# Antibody Fv variants against a bacterial DUF86 domain-containing protein

The target is a bacterial DUF86 domain-containing protein: MVDRNIILSKMAAVQKHVRRVKTKRDIQEHEFLQDLDRQESILFNLQMAIQNCIDLAAHVVSEKDLGLPGSTNEIFYLLEDQGYIHQDLTERMVKATGFRNLLVHEYGEIDLKVVFKVSHEDVEDLEEFARVLGDLFG

The starting Fv, with heavy (HC) and light (LC) chains each numbered sequentially: VH: QVQLVQSGAEVKKPGASVKVSCKASGYTFTDYRIHWVRQAPGQGLEWMGYIKSYTGYIKYNEKFKGKATMTSDTSASTAYMELSSLRSDDTAVYYCARNAEGSQSLLYWGQGTTVTVSS VL: DIVMTQSPSTLSASVGDRVTITCKASQSVSNSLAWYQQKPGKAPKLLISDASTLQSGVPSRFSGSGSGTEFTLTISSLQPDDFATYFCQQVFKYPWTFGQGTKLEIK

Backbone model:
Amino acid sequence: MVDRNIILSKMAAVQKHVRRVKTKRDIQEHEFLQDLDRQESILFNLQMAIQNCIDLAAHVVSEKDLGLPGSTNEIFYLLEDQGYIHQDLTERMVKATGFRNLLVHEYGEIDLKVVFKVSHEDVEDLEEFARVLGDLFG
Amino acid sequence: QVQLVQSGAEVKKPGASVKVSCKASGYTFTDYRIHWVRQAPGQGLEWMGYIKSYTGYIKYNEKFKGKATMTSDTSASTAYMELSSLRSDDTAVYYCARNAEGSQSLLYWGQGTTVTVSS
Amino acid sequence: DIVMTQSPSTLSASVGDRVTITCKASQSVSNSLAWYQQKPGKAPKLLISDASTLQSGVPSRFSGSGSGTEFTLTISSLQPDDFATYFCQQVFKYPWTFGQGTKLEIK
């Protein structure tokens, strides 16, 4: 049984972290590249928003017995197989997971221009994902 | 402009294998899935599955699992489908296709590859 | 598997006629339905996505309607170029499935 309290908690966390990114992203790129505190705040909140999406997805996959994913990416394909999300959202979440893996494994090698772009163009996908699962199971 | 160009027609004997190619151009190959659809002579269309080259993820229609093997070569922007242990009822036109942006509907189609299996 | 059933199997009509092709799903597919046109020896051509959204470059005499389990493709005034076979496809749940086709012929 999907636990509604876990769903709502993970949704709230995603919304919280995305909101913090939105607060910090309203700046020129050249200023972002010079502002270490803002860089760190955006990186942390992006990582947390993505992780909460992964955790939300993993909870649904486990409680609905949708299969044993061989990777984090496969979690989103399993949700799509059930019709819970459409393929465009699947692929955006797969890319977000790839970005989160970069943040964890590429210590200090991350391209800050890419971080700035992600914070402006892609963060709403995380909210959409949380909302879609919240509507289905919340 | 988006184009999918498939390899040419094949005539094979029962028990053989065939590998159909689908070369994509006009877009970033890793951004979209490539679907495979077959059409037996005088018959309708059957969805066989898709491959996403970015992740290597493949979804097969269970009907074709074990018959079809989908692969891709990202550096060549090319998807492949291999059919093994061919039988006469594998005779069909095989299409590759790509979805429209923002939709699951199949907008771009290859010209089709006719595979004929005869003794 | 979701079974898509088209009717009629064959439709005879004259230029200028209004024609309607019906597609029924064995269970709801919401609005996740596409319509294709196919001419002999050619790949299918996408006409309609999401039950009613006309693909760019498709003549406005084509329209789609419906949701859930029943869908229609309508050609308001048939032209010579419209004689072809038409397929519906659900893209709601894997495996994706097509209708058996409707052949539209000259009367």

Every structure and every effect on binding described here is predicted by computation, not measured.

Step 1. HC R33→Y replaces a CDR-H1 arginine that forms salt bridges with target E80 and E91 and lies against target Q87, to which it also hydrogen bonds. The variant comes out far behind the starting design in the prediction and is dropped. It cannot be placed on the target with confidence, so there are no new contacts to read. The likely cost is the positive charge, since a neutral ring cannot pair with the two carboxylates as arginine does.

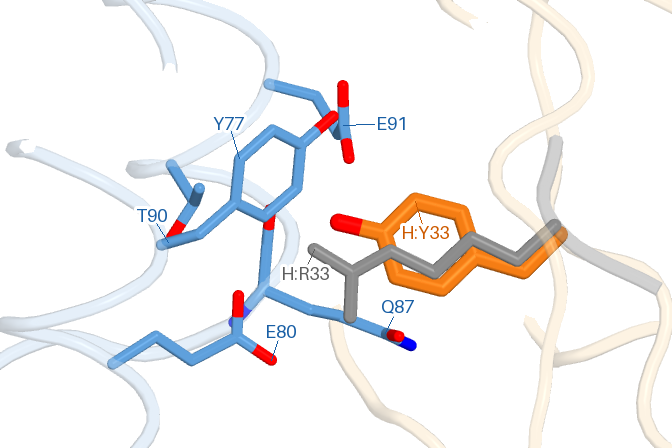
HC R33→Y laid onto the earlier design's pose near target Y77, E80, Q87, T90 and E91, with the old side chain gray, the new one orange and target residues blue. Each close-up shows one of several predicted models, with close polar atoms joined by dashes; only those that persist from model to model count as bonds in the text.

Step 2. HC N99→Q lengthens a CDR-H3 side chain that only grazes target Q87. The prediction puts this variant behind, and asparagine stays. No reliable bound structure emerges. The amide group is unchanged, so the extra methylene may be hard to accommodate, but the contacts do not settle the matter.

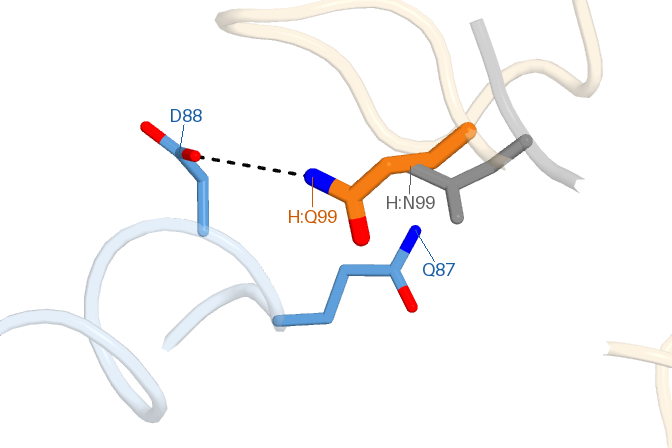
HC N99→Q, with target Q87 and D88.

Step 3. HC K52→Y changes a CDR-H2 lysine that rests against target E91 and forms a salt bridge with it. This comes out far ahead in the prediction and becomes the working design. Tyrosine gives up the salt bridge but still lies against E91. Elsewhere, HC N99 gains a hydrogen bond to target Q87 and HC Q104 meets target H86, while HC R33 loses its hydrogen bond to Q87 and HC Y54 leaves target V94. A rigid ring probably offers a better packing surface than a flexible lysine, and E91 still has HC R33 as a charge partner.

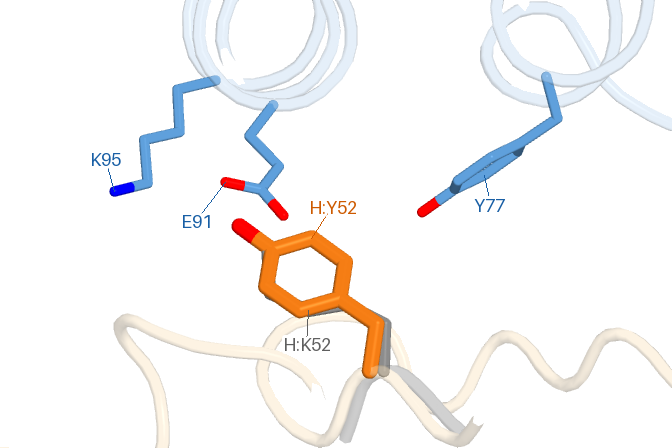
HC K52→Y, with target Y77, E91 and K95.

Step 4. HC Q104→G removes a CDR-H3 side chain that sits against target H86 and Q87 and hydrogen bonds to the Q87 backbone. In the prediction it falls far behind the working design, so glutamine is kept. The variant's binding mode is uncertain. Glycine presumably forfeits the side chain's hold on this patch, and it may also make the loop more mobile.

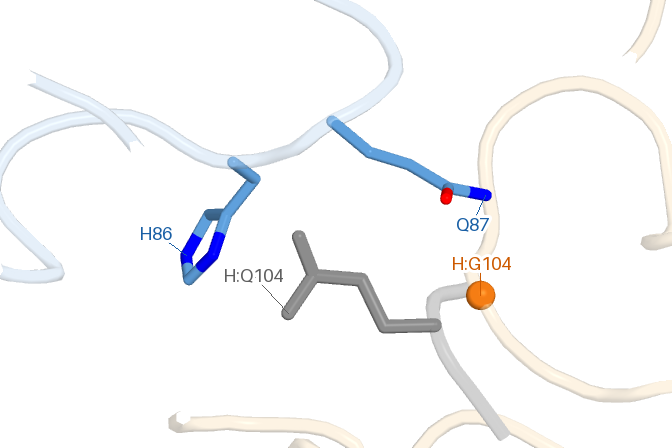
HC Q104→G, with target H86 and Q87.

Step 5. HC T55→D puts a carboxylate in CDR-H2, where threonine hydrogen bonds to target Y77. The substitution comes out ahead in the prediction and is carried forward. Aspartate keeps a hydrogen bond to Y77 and now packs against that residue as well. A carboxylate is a good acceptor for a tyrosine hydroxyl, which, together with the closer fit, may explain why an acid suits this spot on a rather acidic surface.

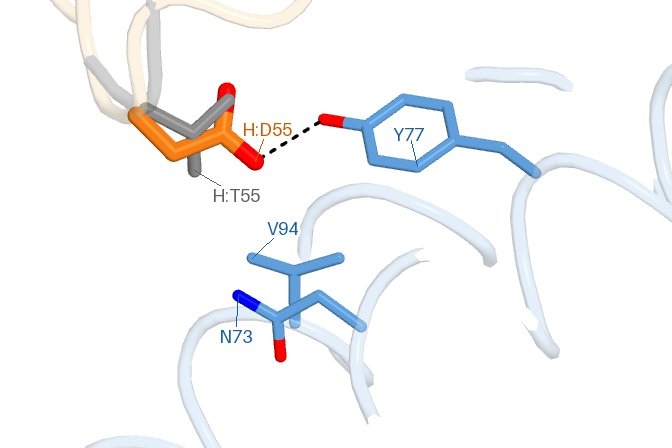
HC T55→D, with target N73, Y77 and V94.

Step 6. LC Y94→M exchanges a CDR-L3 tyrosine that hydrogen bonds to target E80 and leans on both E80 and D81. Methionine finishes ahead in the prediction and joins the working design. It lets go of E80 but stays against D81, and the two backbones now share a hydrogen bond. Its neighbors engage too: LC F92 touches target G83, and LC K93 hydrogen bonds to target Q82. Farther off, HC D55 reaches target V94 and HC R33 stops resting on target Q87. The slimmer, more flexible side chain plausibly lets CDR-L3 settle closer to the target.

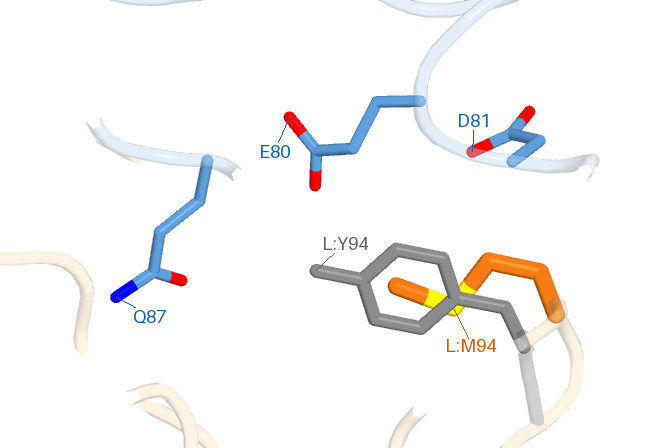
LC Y94→M, with target E80, D81 and Q87.

Step 7. HC R33→N puts a short amide in place of the arginine, which at this point pairs with target E80 and E91 and lies along E91. The predicted result is far behind, and the working design is unchanged. No dependable pose is found. Polarity alone seems insufficient here, as asparagine has neither the charge nor the reach to serve both glutamates.

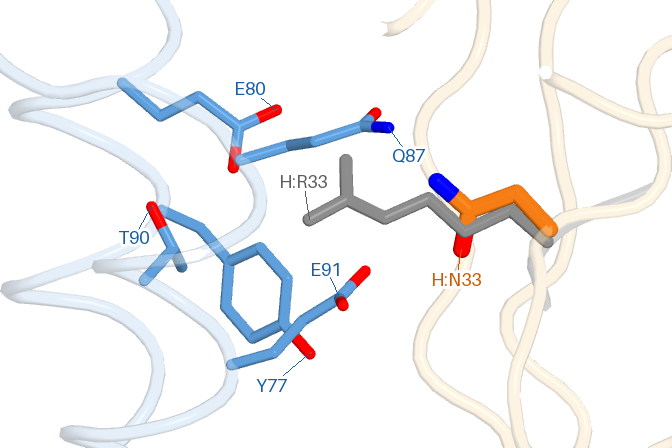
HC R33→N overlaid on the earlier design's pose, with target Y77, E80, Q87, T90 and E91.

Step 8. HC N99→S shortens a CDR-H3 residue that, in the current working design, makes only marginal contact with target Q87. The two designs come out about level in the prediction, and asparagine is retained. Serine does hydrogen bond to Q87, but that bond may do little more than replace one to water. Taken with step 2, this suggests that the position accepts a smaller side chain more readily than a longer one.

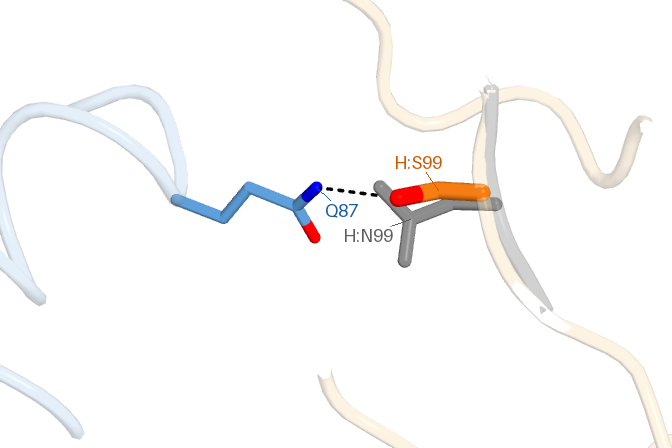
HC N99→S, with target Q87.

Step 9. HC D31→S removes a charge from CDR-H1. This aspartate forms a salt bridge with target K95 in the starting design, but by now it merely brushes target E91. The prediction is essentially unchanged, and the substitution is not adopted. Serine makes no persistent contact with the target, which fits a peripheral position with little left to lose.

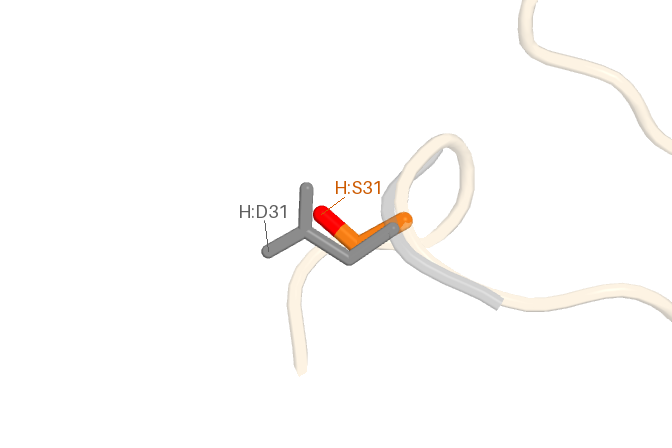
HC D31→S, with no target residue close enough to be drawn.

Step 10. HC Y54→W enlarges a CDR-H2 ring that currently covers target V94 and K95. Tryptophan comes out roughly even in the prediction, so tyrosine stays. The indole rests on K95 and no longer on V94. Its broader face against the lysine may make up for the lost contact, leaving either aromatic workable.

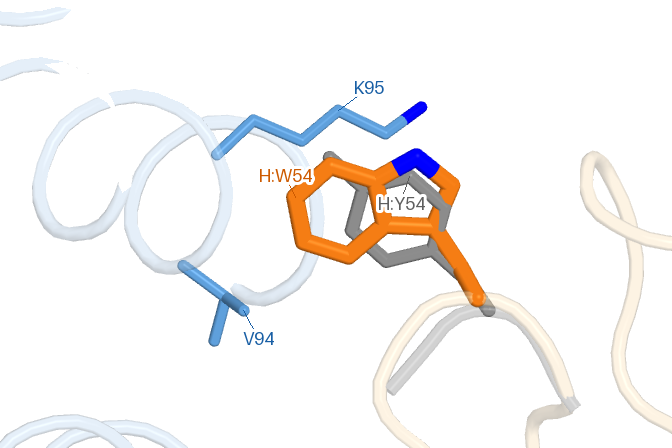
HC Y54→W, with target V94 and K95.

Step 11. HC D55→T restores the starting residue where aspartate hydrogen bonds to target Y77 and fits against Y77 and V94. The reversion lands behind in the prediction and is set aside. Threonine keeps the hydrogen bond but neither packing contact, and HC S103 loses its backbone hydrogen bond to target Q87. This agrees with step 5 and suggests that aspartate's fit counts along with its bond to Y77.

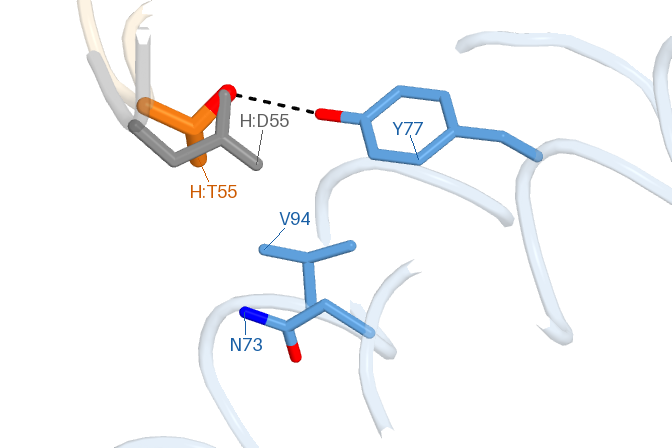
HC D55→T, with target N73, Y77 and V94.

Step 12. HC Y52→D swaps the ring lying against target E91 for a small acid. The prediction places the variant behind, and tyrosine remains. Aspartate finds a hydrogen bond to target Y77 but brings its negative charge close to E91. HC D55 also loses touch with target V94, and the bond from LC K93 to target Q82 disappears. Repulsion and lost packing probably outweigh the new hydrogen bond, so an acid that suits HC 55 need not suit a nearby position.

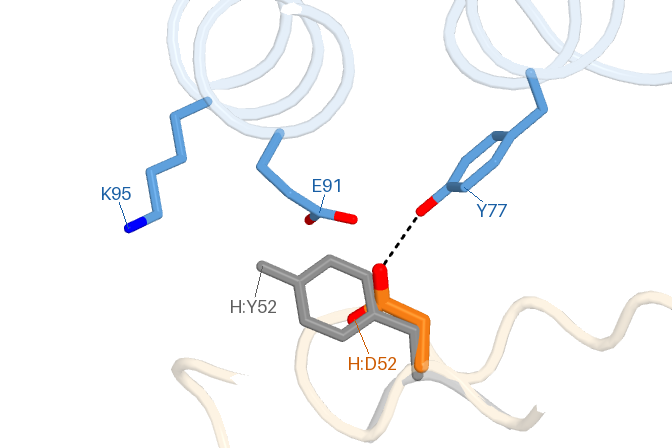
HC Y52→D, with target Y77, E91 and K95.

Step 13. HC R33→L places an aliphatic side chain where arginine bridges target E80 and E91 and packs against the latter. It comes out far behind in the prediction and is discarded. Once more, the complex cannot be modelled with confidence. Aromatic, polar and aliphatic replacements all fare alike, which points to the loss of arginine's long, positively charged side chain as the common cause.

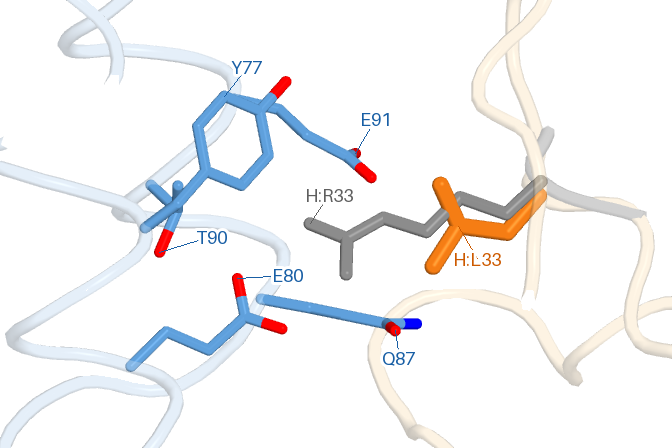
HC R33→L superposed on the earlier design's pose, with target Y77, E80, Q87, T90 and E91.

Step 14. HC D55→W introduces a bulky ring at the position that hydrogen bonds to target Y77 and contacts Y77 and V94. This variant trails the working design in the prediction, so aspartate is kept. Tryptophan hydrogen bonds to target E91 and lies against target V94 and K95, while HC R33 regains contact with target Q87. Position 55 no longer engages Y77, however, and the new contacts apparently do not repay that loss.

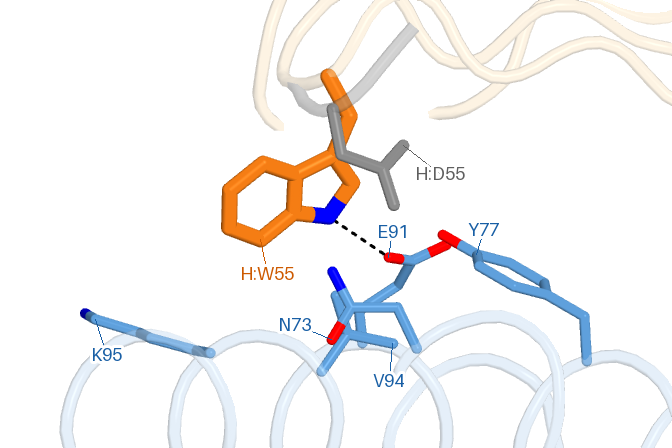
HC D55→W, with target N73, Y77, E91, V94 and K95.

Step 15. HC Y57→L replaces a CDR-H2 ring that spans target E74 and Y77. Leucine ends up far behind in the prediction and is not taken forward. It still touches Y77 but misses E74. HC D55 also slips off target V94, although HC R33 picks up contact with target Q87. The long, flat tyrosine likely covers this stretch of helix, and steadies its own loop, in a way that a shorter, branched side chain cannot.

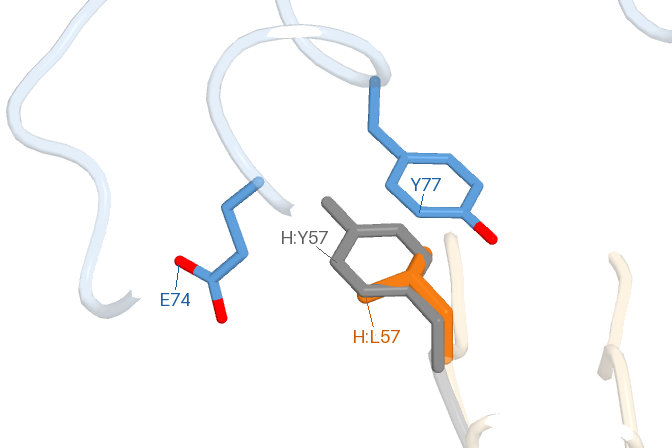
HC Y57→L, with target E74 and Y77.

Step 16. LC M94→V puts a short, β-branched residue where methionine packs against target D81 and shares a backbone hydrogen bond with it. Valine comes out behind in the prediction, and methionine stays. Both D81 contacts survive, and the differences appear in the other chain: HC Q104 loses its contact with target H86 and its bond to the target Q87 backbone, while HC Y52 gains contact with target Y77. The local contacts do not explain the result, though a small shift in how the Fv sits could.

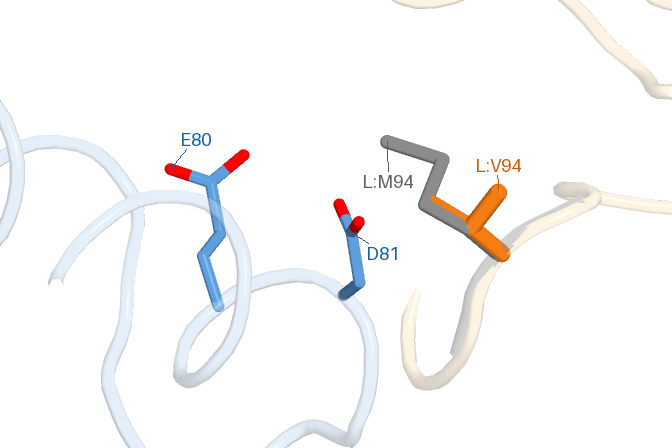
LC M94→V, with target E80 and D81.

The best design overall carries HC K52→Y + HC T55→D + LC Y94→M. It comes out far ahead of the start in the prediction, and its interface is modelled with confidence.

Its sequence: VH: QVQLVQSGAEVKKPGASVKVSCKASGYTFTDYRIHWVRQAPGQGLEWMGYIYSYDGYIKYNEKFKGKATMTSDTSASTAYMELSSLRSDDTAVYYCARNAEGSQSLLYWGQGTTVTVSS VL: DIVMTQSPSTLSASVGDRVTITCKASQSVSNSLAWYQQKPGKAPKLLISDASTLQSGVPSRFSGSGSGTEFTLTISSLQPDDFATYFCQQVFKMPWTFGQGTKLEIK

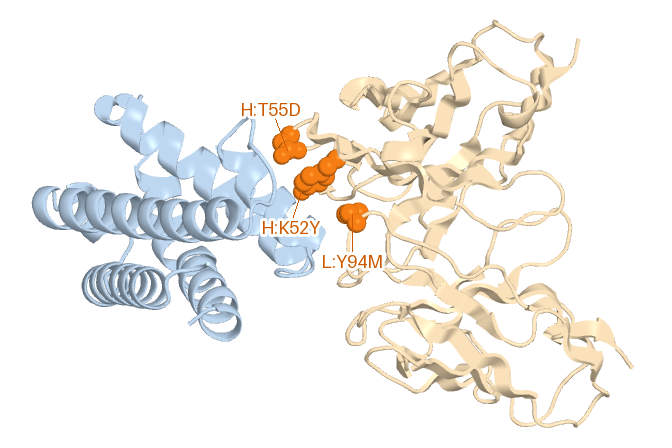
The whole final complex, with the target pale blue, the binder pale orange and the side chains that differ from the start as orange spheres.

The predictions favor a binder that meets this target's acidic patch with well-placed positive charge. Arginine at HC 33 pairs with target E80 and E91, and HC K59, which is never varied, pairs with target D81. In CDR-H2 they favor aromatic packing: tyrosine at HC 52 against target E91, tyrosine at HC 57 across target E74 and Y77, and tyrosine or tryptophan at HC 54 on target K95. Among these rings, aspartate at HC 55 is the preferred partner for target Y77. Glutamine at HC 104 holds target H86 and Q87, and methionine at LC 94 goes with a CDR-L3 that lies along target D81 to G83. HC 31 and HC 99 both tolerate serine without gain.

The changes to avoid most, by prediction, are neutral replacements at HC 33, glycine at HC 104, leucine in place of the ring at HC 57, and lysine at HC 52 despite its salt bridge. An acid at HC 52, threonine or tryptophan at HC 55, glutamine at HC 99, and tyrosine or valine at LC 94 are also disfavored.